# Minibinder variants against a bacterial carboxymuconolactone decarboxylase

Target, carboxymuconolactone decarboxylase: MFAPGYYVTAELRVKNPEQVMQARKALALLADKTLHEAGCSIFTVHQDAAEPTRFLLWERFDDEAAFKQHFLEAHTQDYLALDLTEVVQYWVSDVVAPAGA

Starting minibinder: SLSPKNKKIRKQIIGLLKKFKKAWDAGDEKKQKKLFLKMLRLRMKMEGIDPNKPISEETFKALFATFRFMMAMGYGNDYEFLVELLASLARRLQ

Folding the sequences together gives this model.
Amino acid sequence: MFAPGYYVTAELRVKNPEQVMQARKALALLADKTLHEAGCSIFTVHQDAAEPTRFLLWERFDDEAAFKQHFLEAHTQDYLALDLTEVVQYWVSDVVAPAGA
Amino acid sequence: SLSPKNKKIRKQIIGLLKKFKKAWDAGDEKKQKKLFLKMLRLRMKMEGIDPNKPISEETFKALFATFRFMMAMGYGNDYEFLVELLASLARRLQ
Repeated sequence: MFAPGYYVTAELRVKNPEQVMQARKALALLADKTLHEAGCSIFTVHQDAAEPTRFLLWERFDDEAAFKQHFLEAHTQDYLALDLTEVVQYWVSDVVAPAGA
Repeated sequence: SLSPKNKKIRKQIIGLLKKFKKAWDAGDEKKQKKLFLKMLRLRMKMEGIDPNKPISEETFKALFATFRFMMAMGYGNDYEFLVELLASLARRLQ
């Protein structure tokens, strides 16, 4: 069961297919460091089973302020500076209370 | 607790952020680049970095890409956040 929070689901595309392995490594490092942010509880990176340039990120932050702080962190800006991926689409969401709550 | 000089510079940056949002909505990348560089150099001044320090093409592209990423995420009217983002980007030039 997922706790209430500021959830982000993002689809990323690796811009240059020759950089997919670089992007895998860079995203793994980003996830490791992001999970040390006090305001982040979920940050997982998934590669599409069929399309190697497509990645899905599953994220939970305590609130929108914590999400914004994530983009001020050195590890996040180090990743973005590599210019490996673009955001295809994303959603901000929260948990829907279970039926009978 | 900003000095009077830095309060004035911050106000200039917010004015430029509003112009940047207009250029963003219009798809005017040339004006976006021009405005971003101006804001970045003003923020460098606030951070105690020489505002005339040369910035390589590669470094500029990286900083601008980060800024555009946050615009694409829908933060184009969040001027308080964008001011802080400019601060963090300027510090990478130290």

All structures and effects on binding here are computed predictions, not measurements.

## Helix 4 and the loop before it

Step 1 makes the replacement F81L in the starting binder, and the complex is predicted to form about as readily as before. Leucine rests against the target's Lys68 and Leu72, as phenylalanine does from this spot on helix 4, which suggests that a hydrophobic side chain can serve without a ring. Other contacts shift in both directions, and the start remains the working design.

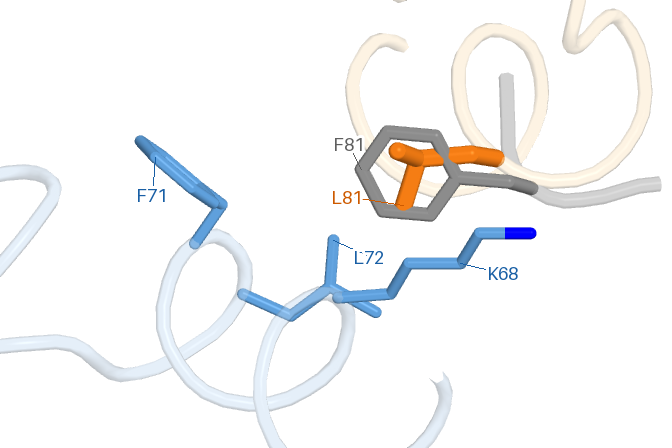
F81L, with the old side chain in gray, the new one in orange, and target Lys68, Phe71 and Leu72 in blue. Only one of the repeated predictions is pictured each time, with dashes for its possible hydrogen bonds; the text goes by what most predictions agree on, which may be fewer bonds.

Step 2 combines Y75L, L89E and R92L, and is predicted to roughly match the working design. In the binder's loop, Tyr75 hydrogen-bonds to target Glu64 and lies against Phe67 and Lys68; leucine instead meets Lys68 and Phe71. Binder positions 89 and 92 come away from target Gln77, and the salt bridge to target Asp78 disappears. New packing along helix 3 may offset these losses. None of the replacements is kept.

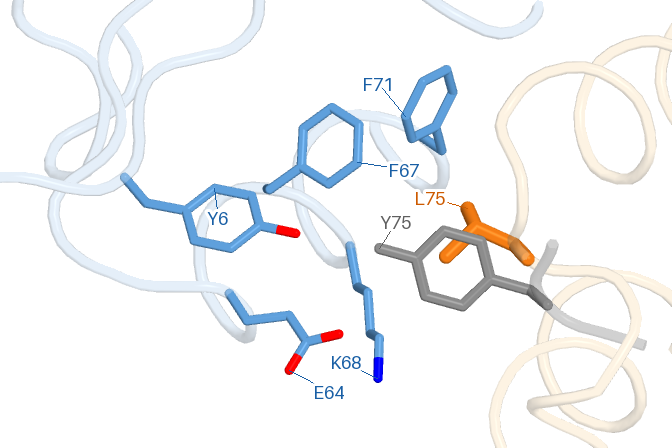
Y75L beside target Tyr6, Glu64, Phe67, Lys68 and Phe71.

With F81E, step 3, the binder is expected to hold the target more loosely. Glutamate forms a salt bridge with target Lys68 but leaves Leu72. Meanwhile the binder's Asp78 loses its own bridge to that lysine, and its Tyr75 parts from target Glu64 and Phe67. The new charge seems to displace an existing partner while giving up hydrophobic contact, and Phe81 stays.

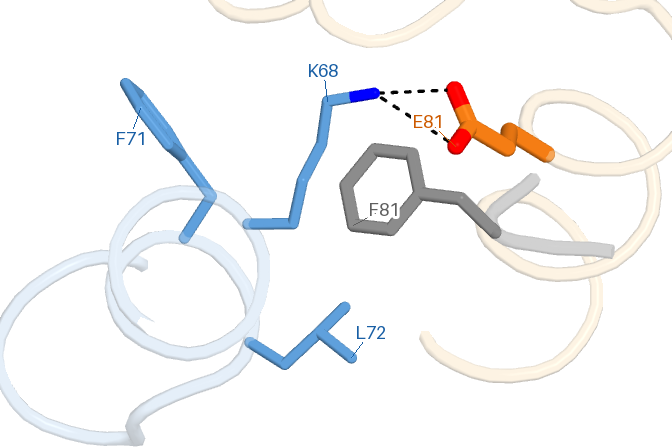
F81E with target Lys68, Phe71 and Leu72.

For step 4, A72M with F81E and R92N, the computed result is far weaker binding. Beforehand, binder Ala72 grazes target Tyr90, Phe81 covers target Lys68 and Leu72, and Arg92 engages target Gln77 and Asp78. The variant cannot be placed reliably on the target, so there are no new contacts to interpret. F81E is unfavorable alone, but the further loss cannot be divided between its companions. The set is dropped.

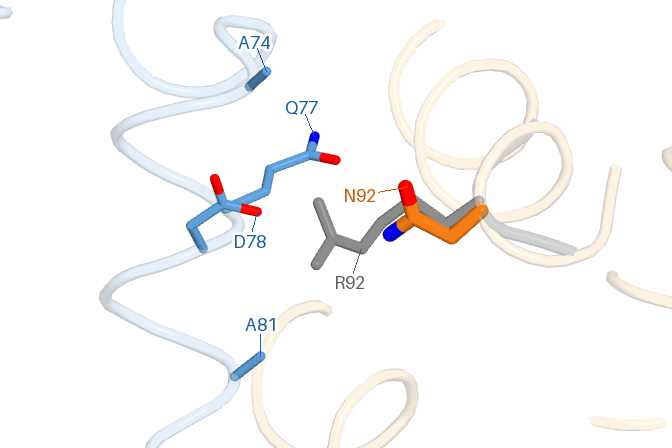
R92N, with the variant laid onto the earlier design's pose, near target Ala74, Gln77, Asp78 and Ala81.

Upon Y75H, S88T and L89N in step 5, the modelled complex forms far less readily. Histidine still touches target Phe67 and Lys68 but lacks tyrosine's hydrogen bond to Glu64. Threonine leans on target Gln77 without the hydrogen bond that serine makes, and position 89 remains at the margin. The missing bonds may contribute, though no single replacement can be blamed. The working design is unchanged.

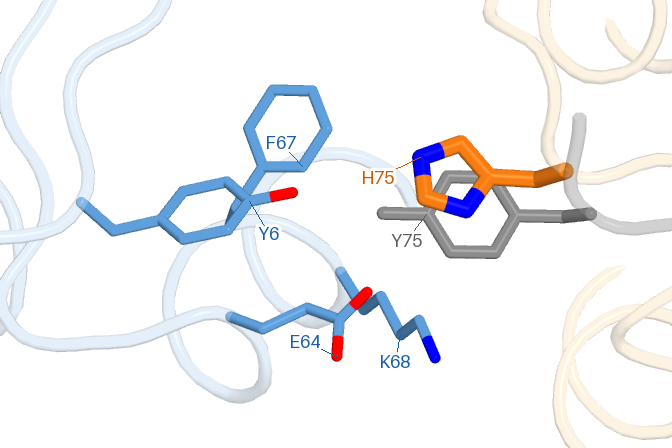
Y75H among target Tyr6, Glu64, Phe67 and Lys68.

## Around the edges of the interface

Step 6, A62K on helix 3, ranks about level with the working design in the prediction. Lysine contacts target Ala81 just as alanine does, and nothing changes elsewhere. The position appears to have room for a long, charged side chain without offering it a partner. The binder keeps Ala62.

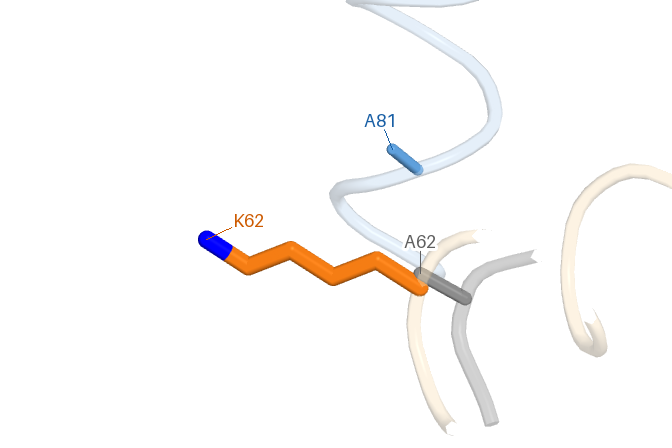
A62K next to target Ala81.

With A65Y, D78Y and E84Y, step 7, looser binding is predicted. Binder Tyr65 reaches target Ala81 and Asp83, where alanine only skims Asp83, and Tyr84 retains the contact with target Leu72. Tyrosine at binder position 78 gives up the salt bridge to target Lys68 and finds no stable substitute. That loss is a plausible cause, but it is not tested alone. The tyrosines are not carried forward.

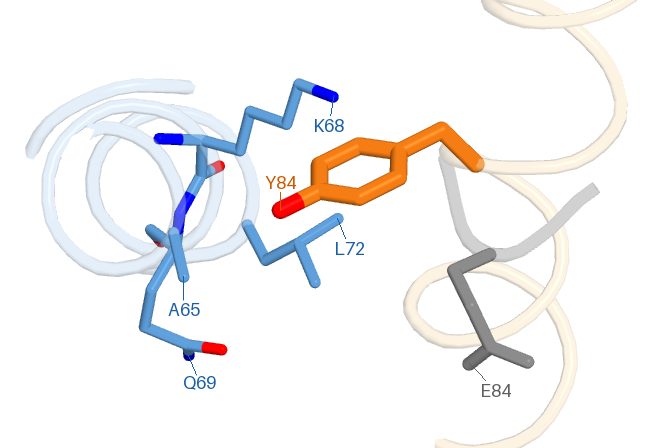
E84Y with target Ala65, Lys68, Gln69 and Leu72.

For step 8, Y75K with L89M and R92Y, much weaker binding is computed. Lysine makes a salt bridge to target Glu64 and stays against Lys68, but no longer touches Phe67. Methionine hardly reaches the target, while binder Tyr92 trades arginine's salt bridge for packing across target Gln77, Asp78 and Ala81. Binder Phe69 also loses target Leu80, and Ser88 loses its hydrogen bond. The new contacts apparently cannot repay these losses, and the set is discarded.

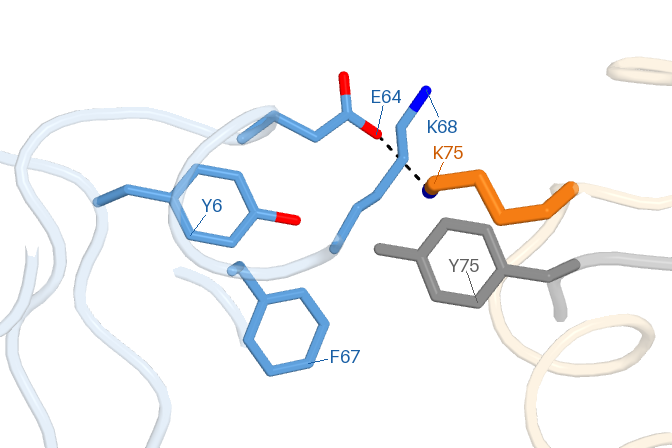
Y75K facing target Tyr6, Glu64, Phe67 and Lys68.

Upon R92N alone in step 9, the complex is predicted to form less readily. Near the end of helix 4, arginine lies along target Gln77 and pairs with target Asp78; the short, neutral asparagine only brushes Gln77. Lost reach and charge probably account for the decline, although step 2 suggests that this loss can be absorbed with leucine here and other changes alongside. Arg92 stays.

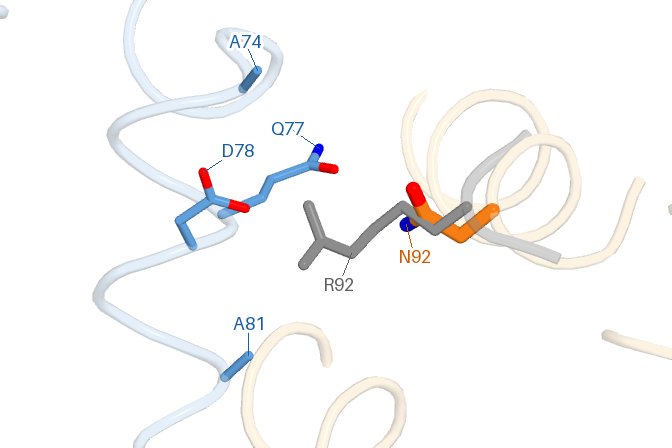
R92N near target Ala74, Gln77, Asp78 and Ala81.

## The face of helix 4 and loop position 75

Step 10, S88T alone, is predicted to outperform the working design. Threonine preserves serine's hydrogen bond to target Gln77 and adds contact with Leu72, presumably through its extra methyl group. Helix 3 also gains packing against target Leu12, Asp83 and Val87, though the same gains accompany the neutral steps 1 and 2. The decline in step 5 therefore seems to come from the other replacements or from the combination. Thr88 enters the working design.

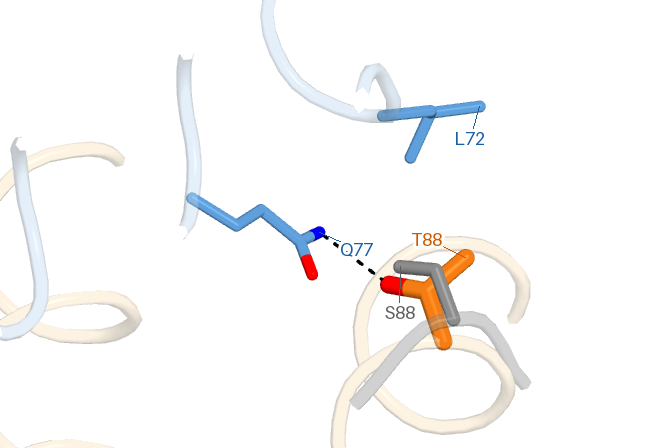
S88T with target Leu72 and Gln77.

With F81Y, step 11, the binder is expected to bind more loosely than this updated design. Tyrosine retains the contacts with target Lys68 and Leu72 and adds a hydrogen bond to the Lys68 backbone, yet the helix 3 contacts just gained all vanish. Accommodating the hydroxyl may shift the binder at a cost greater than the bond returns. Phe81 is retained.

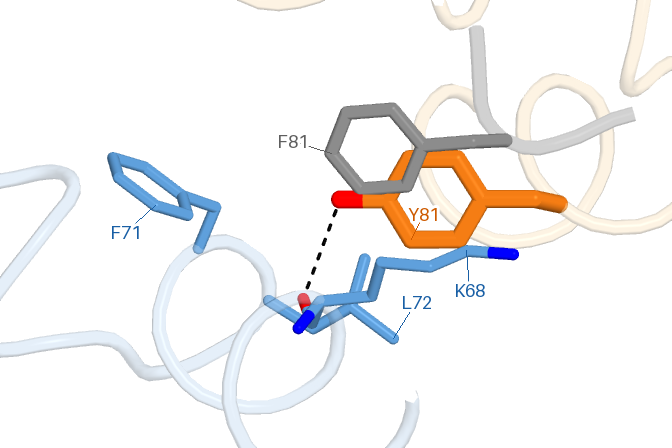
F81Y against target Lys68, Phe71 and Leu72.

For step 12, Y75D, the computed binding is far weaker. Aspartate holds none of tyrosine's contacts with target Glu64, Phe67 and Lys68, and the disturbance extends to binder Thr88, which loses its hydrogen bond to target Gln77. A short acid offers little nonpolar surface and may be repelled by Glu64. Since leucine is tolerated here in step 2, hydrophobic bulk probably matters more than the hydroxyl. Tyr75 stays.

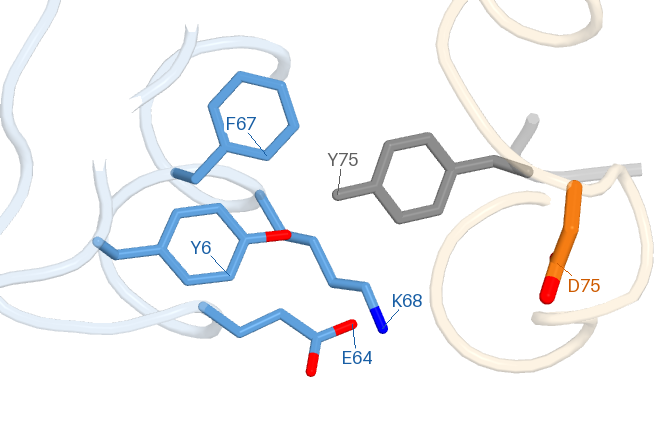
Y75D beside target Tyr6, Glu64, Phe67 and Lys68.

Upon L89S in step 13, the modelled complex forms about as readily. Both leucine and serine make only glancing contact with target Gln77, which fits a peripheral position. The neighboring binder Thr88 exchanges its hydrogen bond and its contact with target Leu72 for packing against Gln77, so those interactions may not fully explain step 10. The working design keeps Leu89.

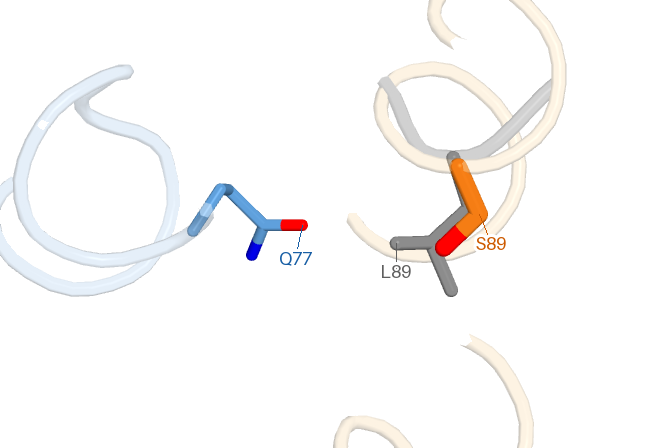
L89S near target Gln77.

Step 14 repeats F81E, now with Thr88 present, and is predicted to fall far below the working design. Glutamate again bridges to target Lys68, but this time retains none of phenylalanine's packing on Lys68 or Leu72. As in step 3, binder Asp78 loses its salt bridge and Tyr75 loses target Glu64 and Phe67. New contacts with target Phe71 and Leu80 do not appear to compensate, and the replacement is dropped.

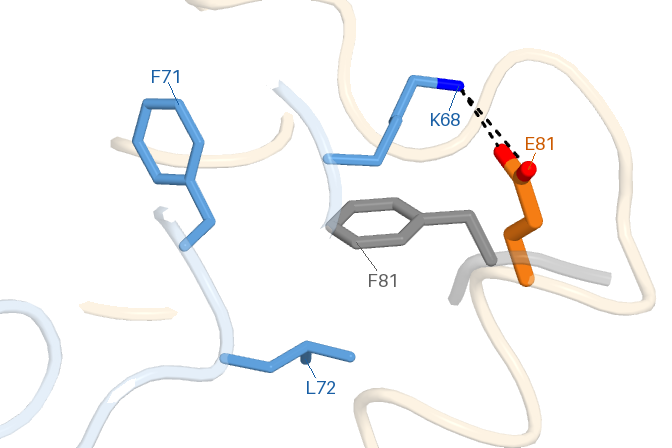
F81E shown with target Lys68, Phe71 and Leu72.

## From helix 3 across the loop to helix 4

With A65P, step 15, the binder is predicted to hold the target more tightly. Proline sits against target Asp83 as alanine does, and the only other change is that binder Ala62 eases away from target Ala81. The contacts do not explain the gain, and proline is usually awkward within a helix. Pro65 joins Thr88 in the working design.

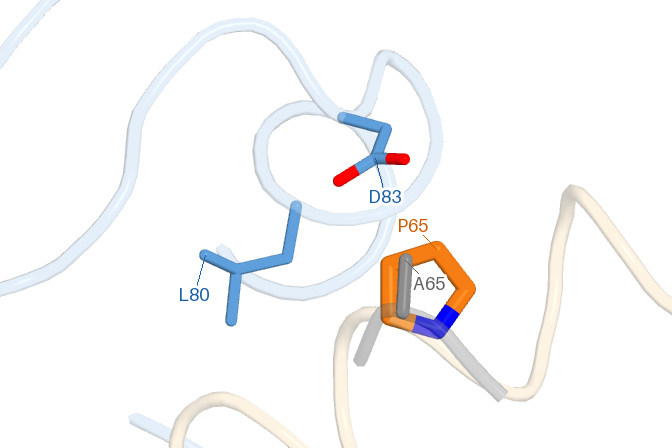
A65P with target Leu80 and Asp83.

For step 16, A62G with P65A and M70V, tighter binding is computed. Glycine only skims target Leu80 and Ala81, the restored alanine still meets Asp83, and valine takes over methionine's contact with Phe71. Elsewhere, binder Thr66 gains a hydrogen bond to the backbone of target Ala81, and binder Leu89 settles onto target Gln77. Smaller side chains may let helix 3 sit closer, but the credit belongs to the set. All three are carried forward.

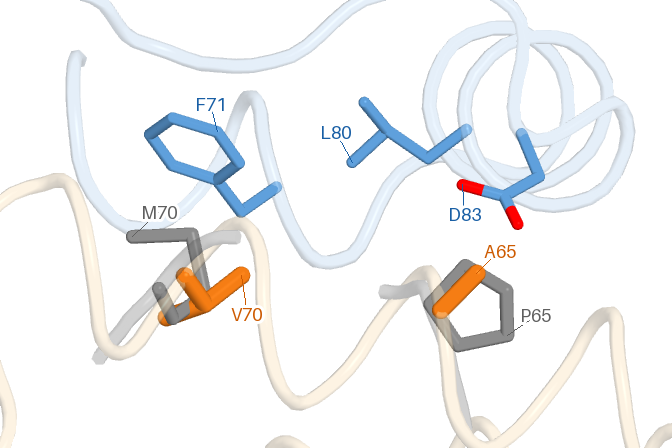
P65A and M70V with target Phe71, Leu80 and Asp83.

Upon E84N in step 17, the complex is expected to form about as readily. Either side chain touches target Leu72 from helix 4, and binder Phe81 picks up a contact with target Phe71. Glutamate has no salt bridge to the target here, which may be why removing its charge matters little. Glu84 is kept.

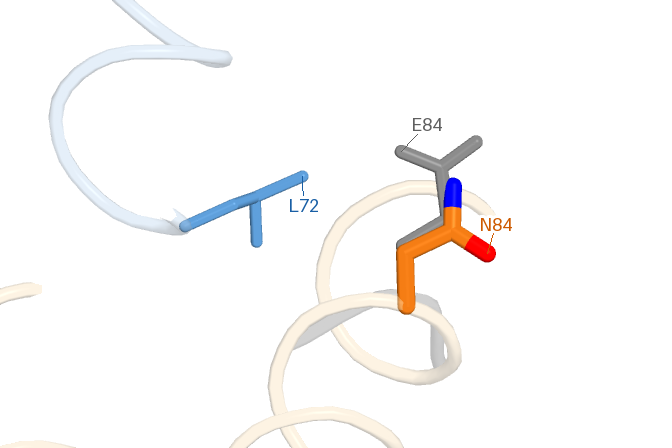
E84N beside target Leu72.

Step 18 combines Y75R, D78P and L89Y, and is predicted to trail the working design by a wide margin. Arginine abandons tyrosine's site at target Glu64, Phe67 and Lys68 for Tyr90 and Val92. Proline forfeits the salt bridge to target Lys68, and the new tyrosine loses leucine's contact with target Gln77. Helix 3 changes partners too, with binder Thr66 meeting target Phe71 and Gln77 and losing its hydrogen bond. This suggests a shifted binder, though the cause cannot be assigned to one replacement. The set is not kept.

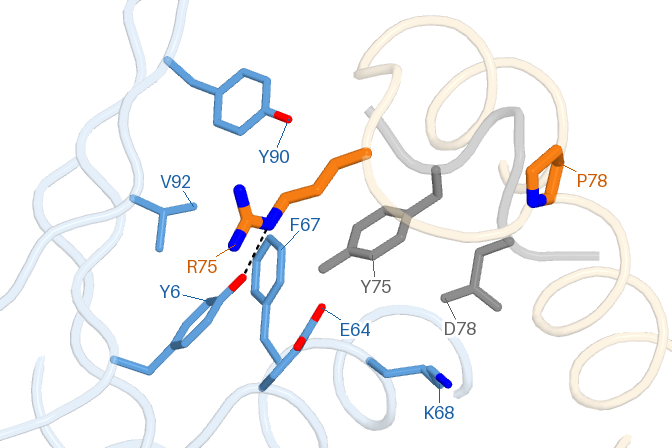
Y75R and D78P with target Tyr6, Glu64, Phe67, Lys68, Tyr90 and Val92.

## The whole interface

The best design overall comes from step 16. It differs from the start by A62G, M70V and S88T, has a confidently modelled interface, and is predicted to bind far better.

Its sequence: SLSPKNKKIRKQIIGLLKKFKKAWDAGDEKKQKKLFLKMLRLRMKMEGIDPNKPISEETFKGLFATFRFVMAMGYGNDYEFLVELLATLARRLQ

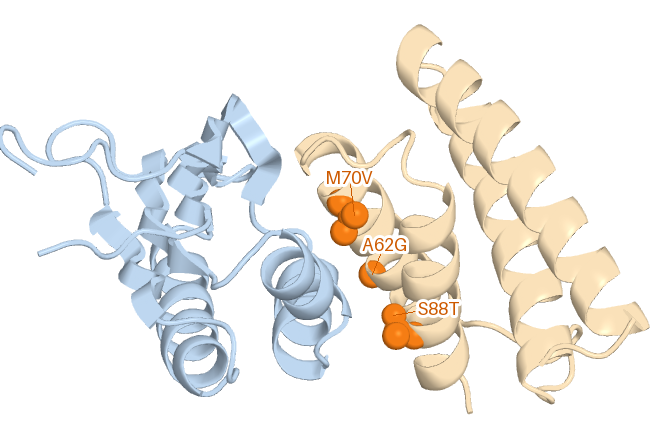
The whole final complex, with the target in pale blue, the binder in pale orange, and the side chains that differ from the start as orange spheres.

The predictions favor a hydrophobic center bordered by polar contacts. On helix 3, binder Phe69 lies against target Leu12, Phe71, Leu80 and Val87, while binder Met73 meets target Phe67, Phe71, Val87 and Tyr90 and makes a backbone hydrogen bond to Tyr90. Neither is varied, so their importance is inferred from the structure. Around them, the favored binder combination is Gly62, Ala65 and Val70, with Thr66 bonded to the backbone of target Ala81.

Toward the target's Glu64, Phe67, Lys68 and Leu72, the predictions favor a large, mostly hydrophobic residue at binder position 75, aspartate at 78, and phenylalanine or leucine at 81. The case for that aspartate rests on combined replacements and indirect losses. Further along helix 4, they favor threonine at 88, against target Leu72 and Gln77, and arginine over asparagine at 92, opposite target Asp78. Binder positions 84 and 89 each tolerate a smaller polar residue.

The predictions argue against glutamate or tyrosine at binder position 81 and against aspartate at 75. Sets that put histidine, lysine or arginine at 75, or that remove the binder's Asp78, also fare poorly. At positions 75 and 81, they favor keeping hydrophobic contact over trading it for a new salt bridge.